Client: The target is an alphaproteobacterial NAD(P)H dehydrogenase (quinone): MNVLLIFAHPEPQSFTGALLDRAKAVLEADGHNYEVSDLYGEKFDPVADRRDFKTVADPDYFSFQTEQALAEEQDGFAEDIRREQARVTRAELIVFLFPLWWGGPPAIVKGWFDRVMSYGFGYVDGARYDRGLFRGRFAMTCIPTGGTPERFSKGSTYGPIETVLWPFQHCAIRYTGLTLLDDFIAYATPRVDQVQREVYLEQWATHLRAGLAQAEAELQPIEIRRGAISTRPLQFEPQAVIE

The starting nanobody, numbered sequentially along its chain, is: QVQLQESGGGLVQAGGSLRLSCAASGNFSRLFEMGWYRQAPGKERELVASIIRYGVADYADSVKGRFTISRDNAKNTVYLQMNSLKPEDTAVYYCAAMTLLKALLNGMNLAKADYWGQGTQVTVSS

Backbone model:
């Protein structure tokens, strides 16, 4: 499979970084192709504004969706956005690796969604969720957190983990049509010893392999949507469909 | 700057099948949503099916399960496979298309498309 790893941590030696390294090892051992978007390491700009575009639909009034629509039509996105869109287009599975900060992903992950999953590429009106533009492709989240499982129980400090993750997992990821595979959550990571850290890494490897197996079994042939996309090699150009 | 050319219409007996094609020429890379309308004598034009660049399709209730819209983006061509045809399907079938910017501004309403074909006649005899 072709996998895109979206990595969001400023410290490569963090536990999030260790989860990334284990994901790479699994993918290499099992003969998968992958790319890494190291958001912090690549200094990805999280701020959506006119710098996103080489094209201009309206120079006097900035309508973000309108500018995105024109950029999609005319290949008018800034190079960093075009690069990430190419990575997304090649991907059959997108794995997001990030710590839980302030009840969500780090801001740079949200900014990646804002700028990369643009109107006409990531979503359009009338095509959401099970009708979304990325249906038949997959996502997974891999999330270390400082909180214990008990703090994420109903009626406890943070509430249910699924509620905390809802805005990103449901309102962003699933909205695009990506099938979200079971998440991996590593609880209390600053508080566990090295033995438990190694257990988490092995559990993550097993979890990722299970997700890859599910995605391979359920991957929709590009032929159903053949007007658009070849998985190899992609340049943002649609591939022919022969009927 | 975009021209749409329909083909594949004709006469067929009830229960039969036809395949319509609509080829776009000109700035075809800018076409996002394409689809088919039909108009029977004395009736208003109605949506039959539409499809966007990424293959998301919509159908009129009257044709669901019988008609399939598909798209070849490399050839900028949309197809309508019409199976289990009924006399009520007799109409002139028109191809329509619009760009992504127009789709945004019109809320994906293909009735407001800027590009229309000349139409192709489909006649279903009982």
């Amino acid at each position: 499979m072709n996998v895109l790893l979206i990595f969001a941590h400023p410290e490569p030696q963090s536990f999030t970084g260790a989860l990334l390294d284990r994901a790479k090892a699994v993918l290499e051992a099992d003969g998968h192709n992958y790319e890494v978007s190291d958001l912090y390491g690549e200094k990805f700009d999280p701020v959506a504004d006119r710098r996103d575009f080489k094209t201009v639909a309206d120079p006097d009034y900035f309508s973000f969706q309108t500018e995105q629509a024109l950029a999609e039509e005319q290949d008018g996105f800034a190079e960093d956005i075009r690069r990430e869109q190419a990575r997304v287009t090649r991907a059959e599975l997108i794995v997001f690796l990030f710590p839980l900060w302030w009840g969500g992903p780090p801001a740079i992950v949200k900014g990646w969604f804002d700028r990369v999953m643009s109107y006409g590429f990531g979503y359009v009106d009338g095509a959401r969720y099970d009708r979304g533009l990325f249906r038949g492709r997959f996502a997974m989240t891999c999330i270390p957190t400082g909180g214990t499982p008990e703090r994420f129980s109903k009626g406890s400090t943070y509430g249910p983990i699924e509620t905390v993750l809802w805005p990103f997992q449901h309102c962003a990821i699933r909205y695009t049509g990506l099938t979200l595979l079971d998440d991996f959550i590593a609880y209390a990571t600053p508080r566990v010893d090295q033995v438990q850290r190694e257990v988490y890494l092995e559990q993550w490897a097993t979890h990722l392999r299970a997700g890859l197996a599910q995605a391979e079994a359920e991957l929709q042939p590009i032929e159903i949507r053949r007007g658009a996309i070849s998985t190899r090699p992609l340049q943002f150009e649609p591939q022919a469909v022969i009927e | 700057q975009v021209q749409l050319q329909e083909s594949g219409g004709g006469l067929v007996q009830a229960g039969g099948s036809l395949r319509l094609s609509c080829a776009a020429s000109g700035n075809f890379s800018r076409l996002f949503e394409m689809g088919w309308y039909r108009q029977a004598p004395g009736k208003e034009r109605e949506l039959v099916a539409s499809i966007i660049r990424y293959g998301v399709a919509d159908y009129a209730d009257s044709v669901k399960g019988r008609f399939t819209i598909s798209r070849d983006n490399a050839k900028n061509t949309v197809y309508l496979q019409m199976n289990s045809l009924k006399p009520e399907d007799t109409a002139v079938y028109y191809c329509a298309a619009m760009t992504l910017l127009k789709a945004l501004l019109n809320g994906m309403n293909l009735a407001k498309a800027d590009y229309w074909g000349q139409g192709t006649q489909v006649t279903v005899s009982s």

Where does it sit?

Consultant: Against the target's helical stretch from Gln65 to Glu73 and its loops from Tyr119 to Arg135. The nanobody's CDR3 reaches both, while CDR2 mainly faces the loops. Every structure and outcome here is predicted, with no binding measured.

Client: Take Ile52Leu/Asp58Phe/Thr99Gly. Asp58 forms a salt bridge with target Arg131, Ile52 grazes the target's loops, and Thr99 its Glu73. I claim predicted binding improves. Agree?

Consultant: Disagree; it ranks worse, with no reliable pose. Phenylalanine cannot pair charges with Arg131, a plausible cost, though the other changes may contribute.

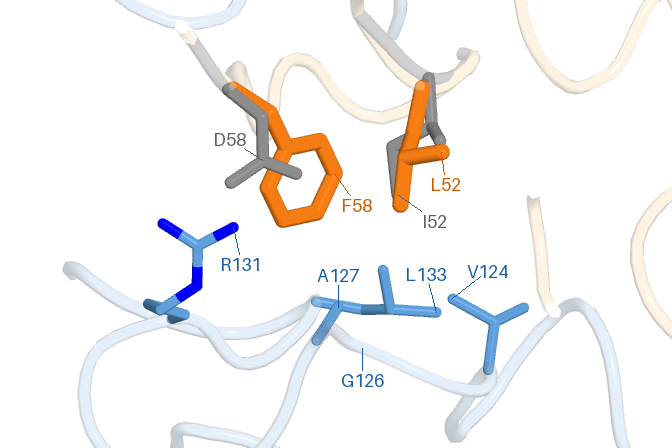
Asp58Phe and Ile52Leu overlaid on the earlier pose near target Val124, Arg131 and Leu133, with old side chains gray, new ones orange and target residues blue. Dashes in these pictures mark polar contacts in a single prediction; the discussion ignores those that don't recur across predictions.

Client: In Gly55Asp/Thr99Tyr, the old residues brush target Arg135 and Glu73 respectively. Is the predicted effect positive, negative or null?

Consultant: Null. Asp55 makes no salt bridge. Tyr99 rests against Glu73, but the pose shifts and binder Leu100 loses its backbone hydrogen bond there, perhaps cancelling any gain.

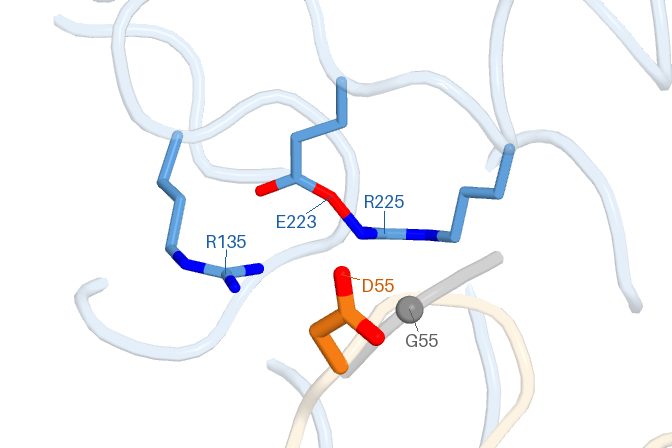
Gly55Asp with target Arg135, Glu223 and Arg225.

Client: Say whether Tyr54His/Leu104Ala raises predicted binding. Tyr54 hydrogen-bonds to the target's Gly120 backbone and contacts its Leu133 and Ala228; Leu104 meets its Gln65, Thr66 and Tyr119.

Consultant: It does, making this the best design so far. His54 keeps Leu133 and bonds through its backbone to target Arg135, while Ala104 keeps Tyr119. Smaller side chains may let the nanobody resettle, bringing its Met108 onto target Val124.

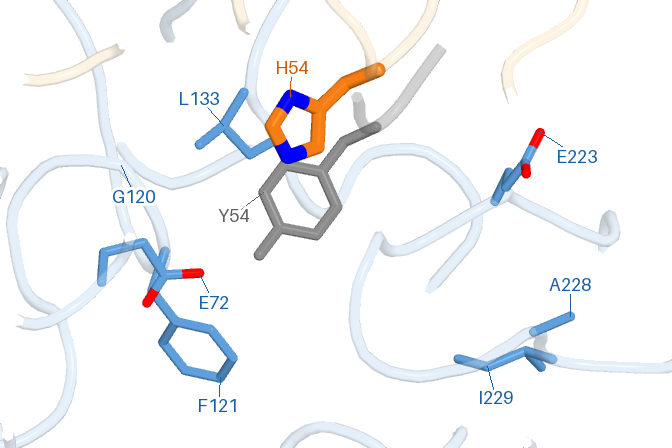
Tyr54His with target Gly120, Leu133 and Ala228.

Client: Does Thr99Arg/Leu100Lys make the model stick better? Thr99 now hydrogen-bonds to target Glu73. Leu100 nestles among the target's Ala69, Glu72, Glu73, Tyr119 and Gly120.

Consultant: No, predicted binding is far worse, and no dependable pose emerges. Despite the nearby glutamates, leucine's niche may be too enclosed for a charge.

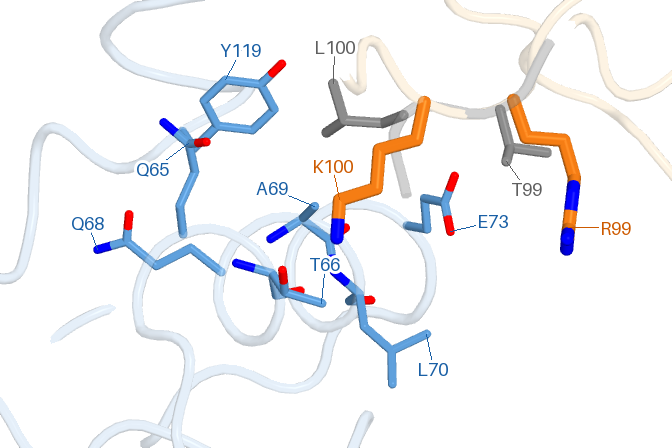
Leu100Lys and Thr99Arg overlaid on the earlier pose near target Ala69, Glu73 and Tyr119.

Client: Arg30Lys/Leu100Ala alters that same leucine, plus an arginine that contacts target Gln74 and bonds to the Glu73 backbone. Would you agree it is the better predicted binder?

Consultant: I disagree; it ranks far worse and cannot be placed with confidence. Alanine probably underfills the niche, although Lys30 could share the blame.

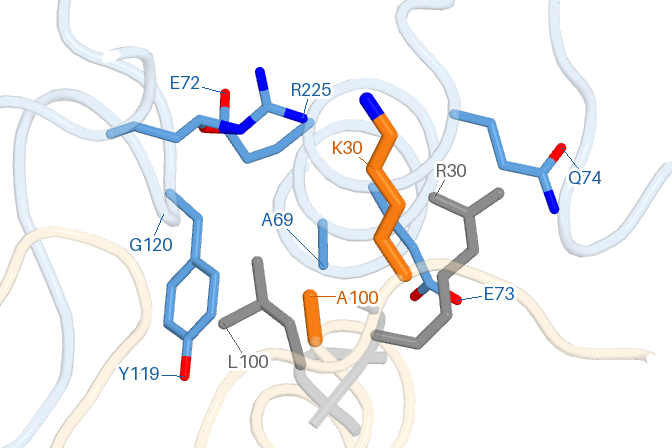
Leu100Ala and Arg30Lys with target Ala69, Glu73, Gln74 and Tyr119.

Client: Which way does Leu101Ser/Ala103Pro move predicted affinity? Leu101's backbone bonds to target Glu73, and Ala103 skims target Tyr119.

Consultant: Sharply down, with the pose uncertain. Proline restricts the backbone and serine removes hydrophobic bulk, so either might disturb how CDR3 presents Leu100.

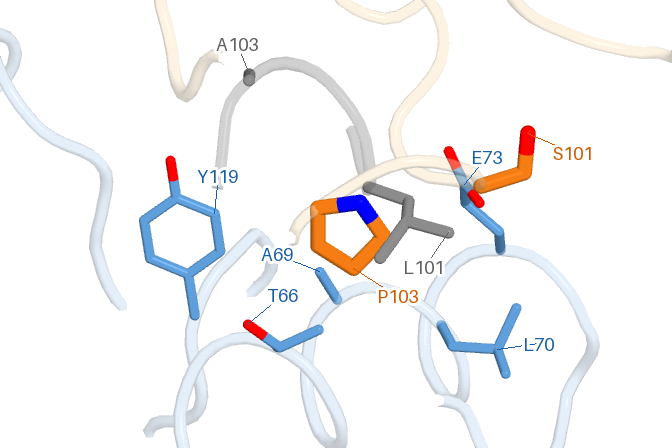
Leu101Ser and Ala103Pro overlaid on the earlier pose near target Leu70, Glu73 and Tyr119.

Client: Tell me whether Arg30Gly/Ile52Phe/Arg53Pro raises predicted binding. Arg30 meets target Glu73 and Gln74, Ile52 grazes the loops, and Arg53 forms a salt bridge with target Glu72.

Consultant: It does, and becomes the best design so far. Gly30 and Pro53 make only faint contact, but Phe52 lies against target Gly126. In the shifted pose, binder His54 bonds to the target's Arg131 and Gly132 backbone, and binder Val56 meets Arg135. A closer CDR2 fit seems to outweigh the lost salt bridge.

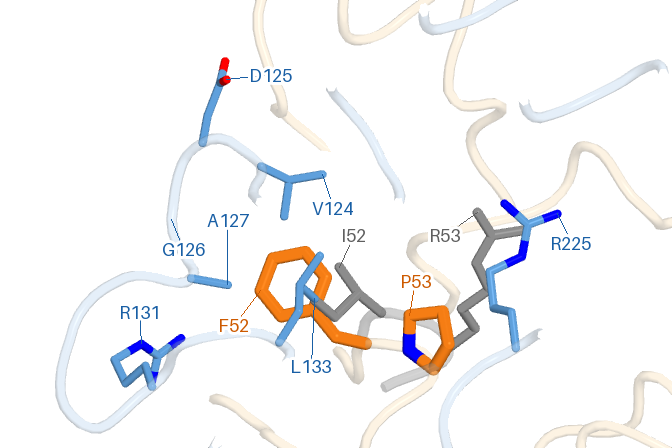
Ile52Phe and Arg53Pro with target Gly126, Ala127, Arg131 and Arg225.

Client: Would Phe28Tyr/Ser29Thr/Gly107Met help it stick? Phe28 has no consistent partner; Ser29 and Gly107 brush target Glu73 and Asp125 respectively.

Consultant: No, predicted binding worsens. The new residues make only glancing contacts, while the binder loses Asn73's hydrogen bond to target Glu223, Met108's to target Asp125, and Ala104's contact with target Gln65. Added bulk may unsettle the fit.

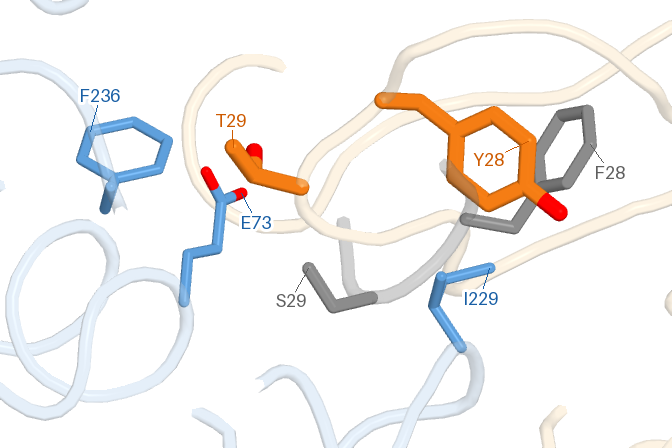
Ser29Thr and Phe28Tyr near target Glu73, Ile229 and Phe236, with the old binder overlaid on the new pose.

Client: My next claim is that Pro53Ala/Leu100Met improves predicted binding. Pro53 skims target Glu223 and Arg225; Leu100 fills its niche between helix and loop.

Consultant: I disagree; it ranks far worse, without a trustworthy pose. Methionine is hydrophobic too, so leucine's branched shape may matter, though losing proline could also loosen CDR2.

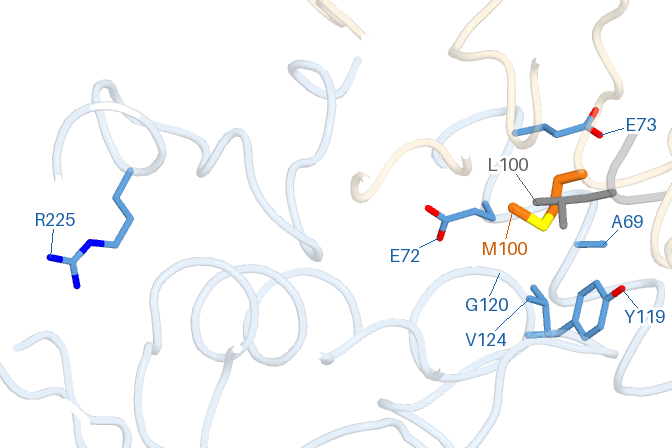
Leu100Met with target Ala69, Glu72, Glu73, Tyr119 and Gly120.

Client: Is Ser29Asp/Leu105Ile positive, negative or null in the predictions? Ser29 grazes target Glu73, and Leu105 rests against target Thr66.

Consultant: Null. Asp29 stays peripheral, Ile105 touches Thr66 more lightly, and binder Asn73 loses its bond to target Glu223. Both positions may tolerate these changes, or their effects may cancel.

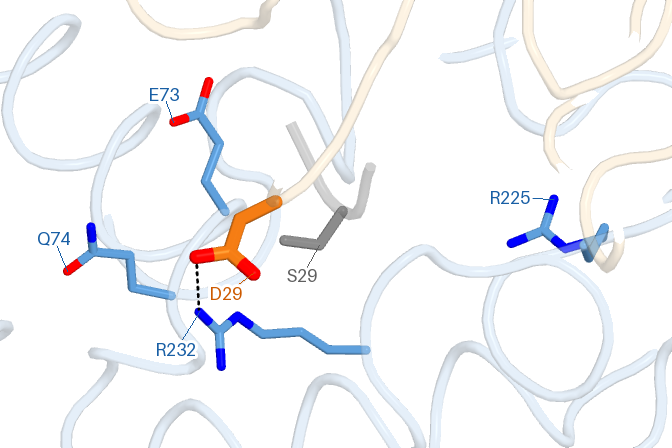
Ser29Asp with target Glu73, Gln74, Arg225 and Arg232.

Client: Say whether Ser29Lys/His54Ile raises predicted binding. Besides that light Ser29 contact, it involves His54's bonds to the target's backbone and contacts with its Leu133 and Arg135.

Consultant: It doesn't; it lowers it greatly. Lys29 finds no lasting partner. Ile54 meets target Leu133 and Arg225, but its side chain cannot hydrogen-bond, which may explain why the pose shifts and binder Asp58 loses its salt bridge.

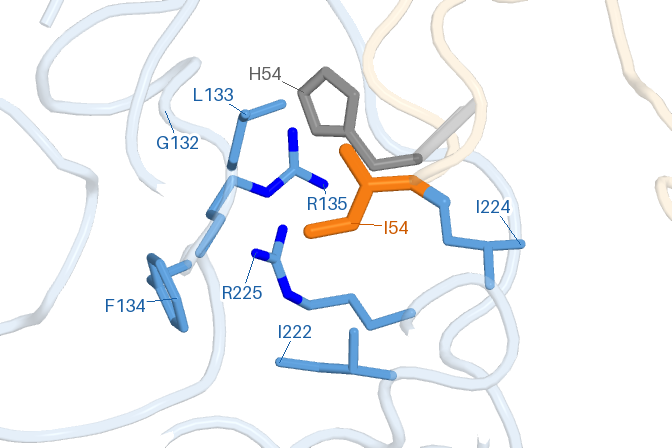
His54Ile with target Gly132, Leu133, Arg135 and Arg225.

Client: Does Val56Ile/Met108Ala stick better? Val56 lies against target Arg131 and Arg135. Met108 covers target Val124 and Asp125, bonding to the latter through its backbone.

Consultant: No, predicted binding is far worse. Ile56 keeps both arginines, but Ala108 loses Val124 and the hydrogen bond as the pose shifts. Methionine's reach is the likelier loss.

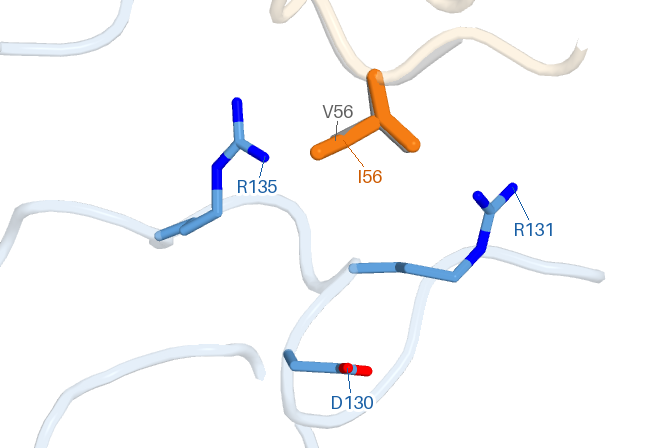
Val56Ile near target Asp130, Arg131 and Arg135, with the old binder overlaid on the new pose.

Client: Consider Phe52Ile/Ala103Leu/Ala104Leu. Phe52 contacts target Gly126, Ala103 brushes target Tyr119 and Asp125, and Ala104 meets target Gln65 and Tyr119. A better predicted binder, agreed?

Consultant: No, a worse one. Leu103 reaches target Val124, and Leu104 adds Thr66 and a backbone bond to Tyr119. But Ile52 makes only slight contact, and binder His54 trades its Arg131 and Gly132 bonds for one to Arg135. Extra CDR3 packing apparently cannot compensate for the altered CDR2 fit.

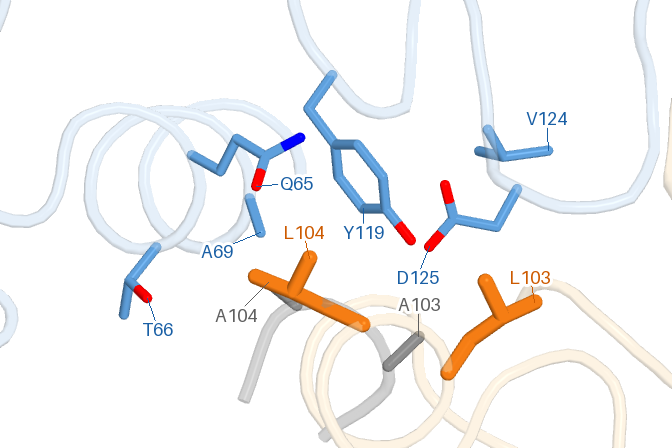
Ala104Leu and Ala103Leu with target Gln65, Thr66, Tyr119 and Val124.

Client: What is the predicted effect of Phe32Arg/Thr99Ser/Leu105Phe? Phe32 leans on target Val124, Thr99 grazes target Glu73, and Leu105 meets target Thr66.

Consultant: Strongly negative. Ser99 and Phe105 keep similar contacts, while Arg32 has no stable partner. A charge probably suits hydrophobic Val124 poorly, even though binder Phe52 now reaches that valine.

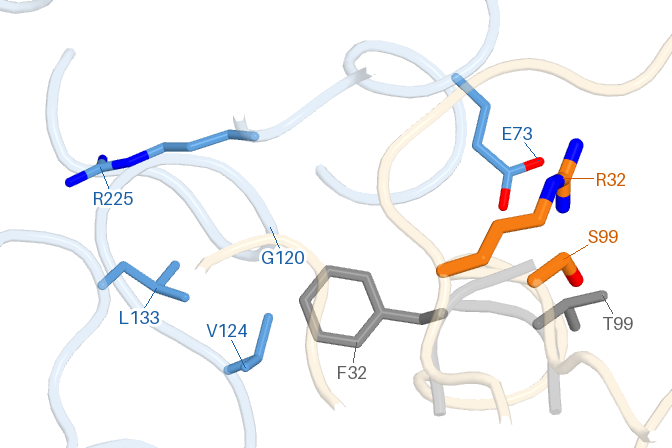
Phe32Arg and Thr99Ser with target Glu73, Val124 and Leu133.

Client: Does Gly30Arg/Pro53Arg/His54Tyr raise predicted binding? Gly30 skims target Glu73, Pro53 skims target Glu223 and Arg225, and His54 bonds to the target's loop backbone.

Consultant: It doesn't; it lowers it greatly. Arg30 and Arg53 form salt bridges with target Glu73 and Glu72, but the pose shifts and Tyr54 only brushes target Ile224, Arg225 and Ile229. Exposed charge pairs seem a poor trade for histidine's fit.

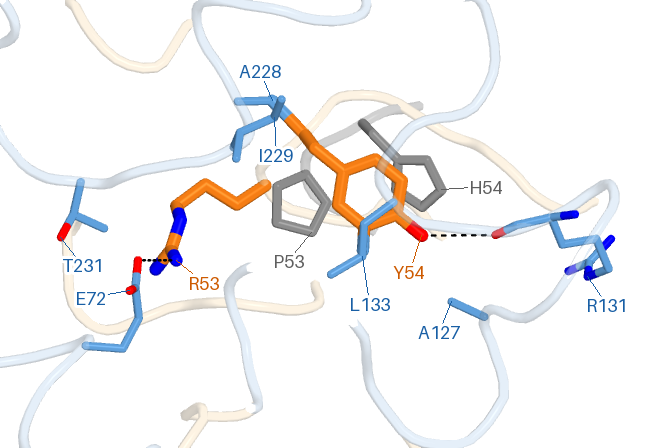
His54Tyr and Pro53Arg with target Glu72, Arg131, Leu133 and Ile229.

Client: Would Glu33Asn/Leu105Ile make it stick better? Glu33 has no regular target contact, and Leu105 rests against target Thr66.

Consultant: Yes, predicted binding improves, and both changes are kept. Asn33 also lacks a steady partner and Ile105 still meets Thr66, so the contacts don't explain it. Ile105 gave no gain alongside Asp29, which hints at Asn33 without isolating it.

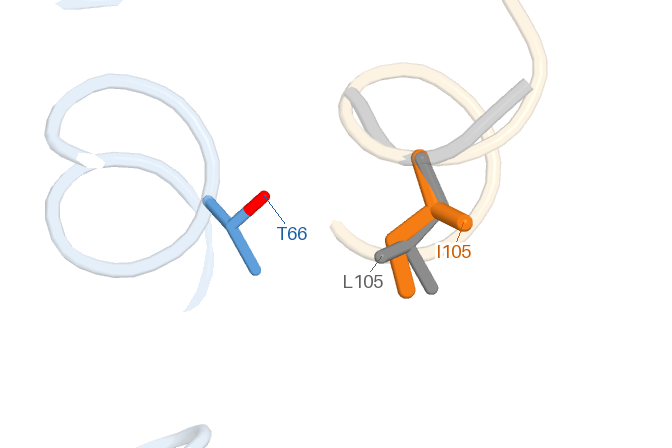
Leu105Ile with target Thr66.

Client: Which design is best overall?

Consultant: That one, carrying Arg30Gly/Glu33Asn/Ile52Phe/Arg53Pro/Tyr54His/Leu104Ala/Leu105Ile. It is predicted to bind far better than the start, with moderate confidence in its interface: QVQLQESGGGLVQAGGSLRLSCAASGNFSGLFNMGWYRQAPGKERELVASIFPHGVADYADSVKGRFTISRDNAKNTVYLQMNSLKPEDTAVYYCAAMTLLKAAINGMNLAKADYWGQGTQVTVSS

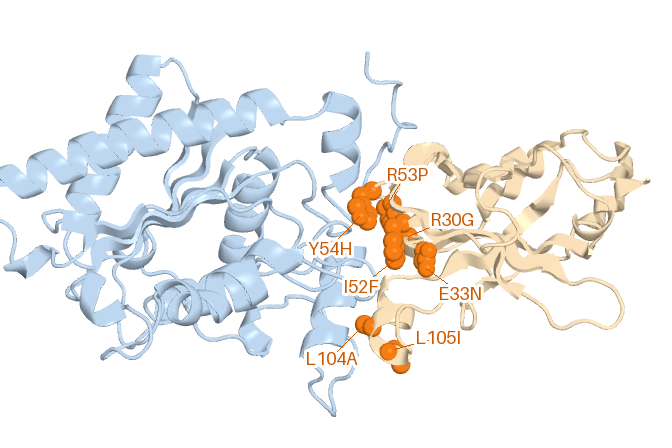
The final complex, target pale blue and binder pale orange, with side chains that differ from the start as orange spheres.

Client: What does this target want from a binder?

Consultant: Changes came in groups, so each preference is an inference. In CDR3, the predictions favor leucine at 100 between the target's helix and Tyr119, backbone bonds from 100 and 101 to target Glu73, a small residue at 104, and methionine at 108 against target Val124 and Asp125. In CDR1, they favor Phe32 against that same valine. In CDR2, they favor aromatic Phe52 over target Gly126 and Ala127, His54 bonding to the target's Arg131 backbone, and Asp58 pairing with that arginine's charge.

They argue against replacing Leu100, shortening Met108, putting a charge at 32 or proline at 103, and chasing salt bridges to the target's helix at the expense of the CDR2 fit.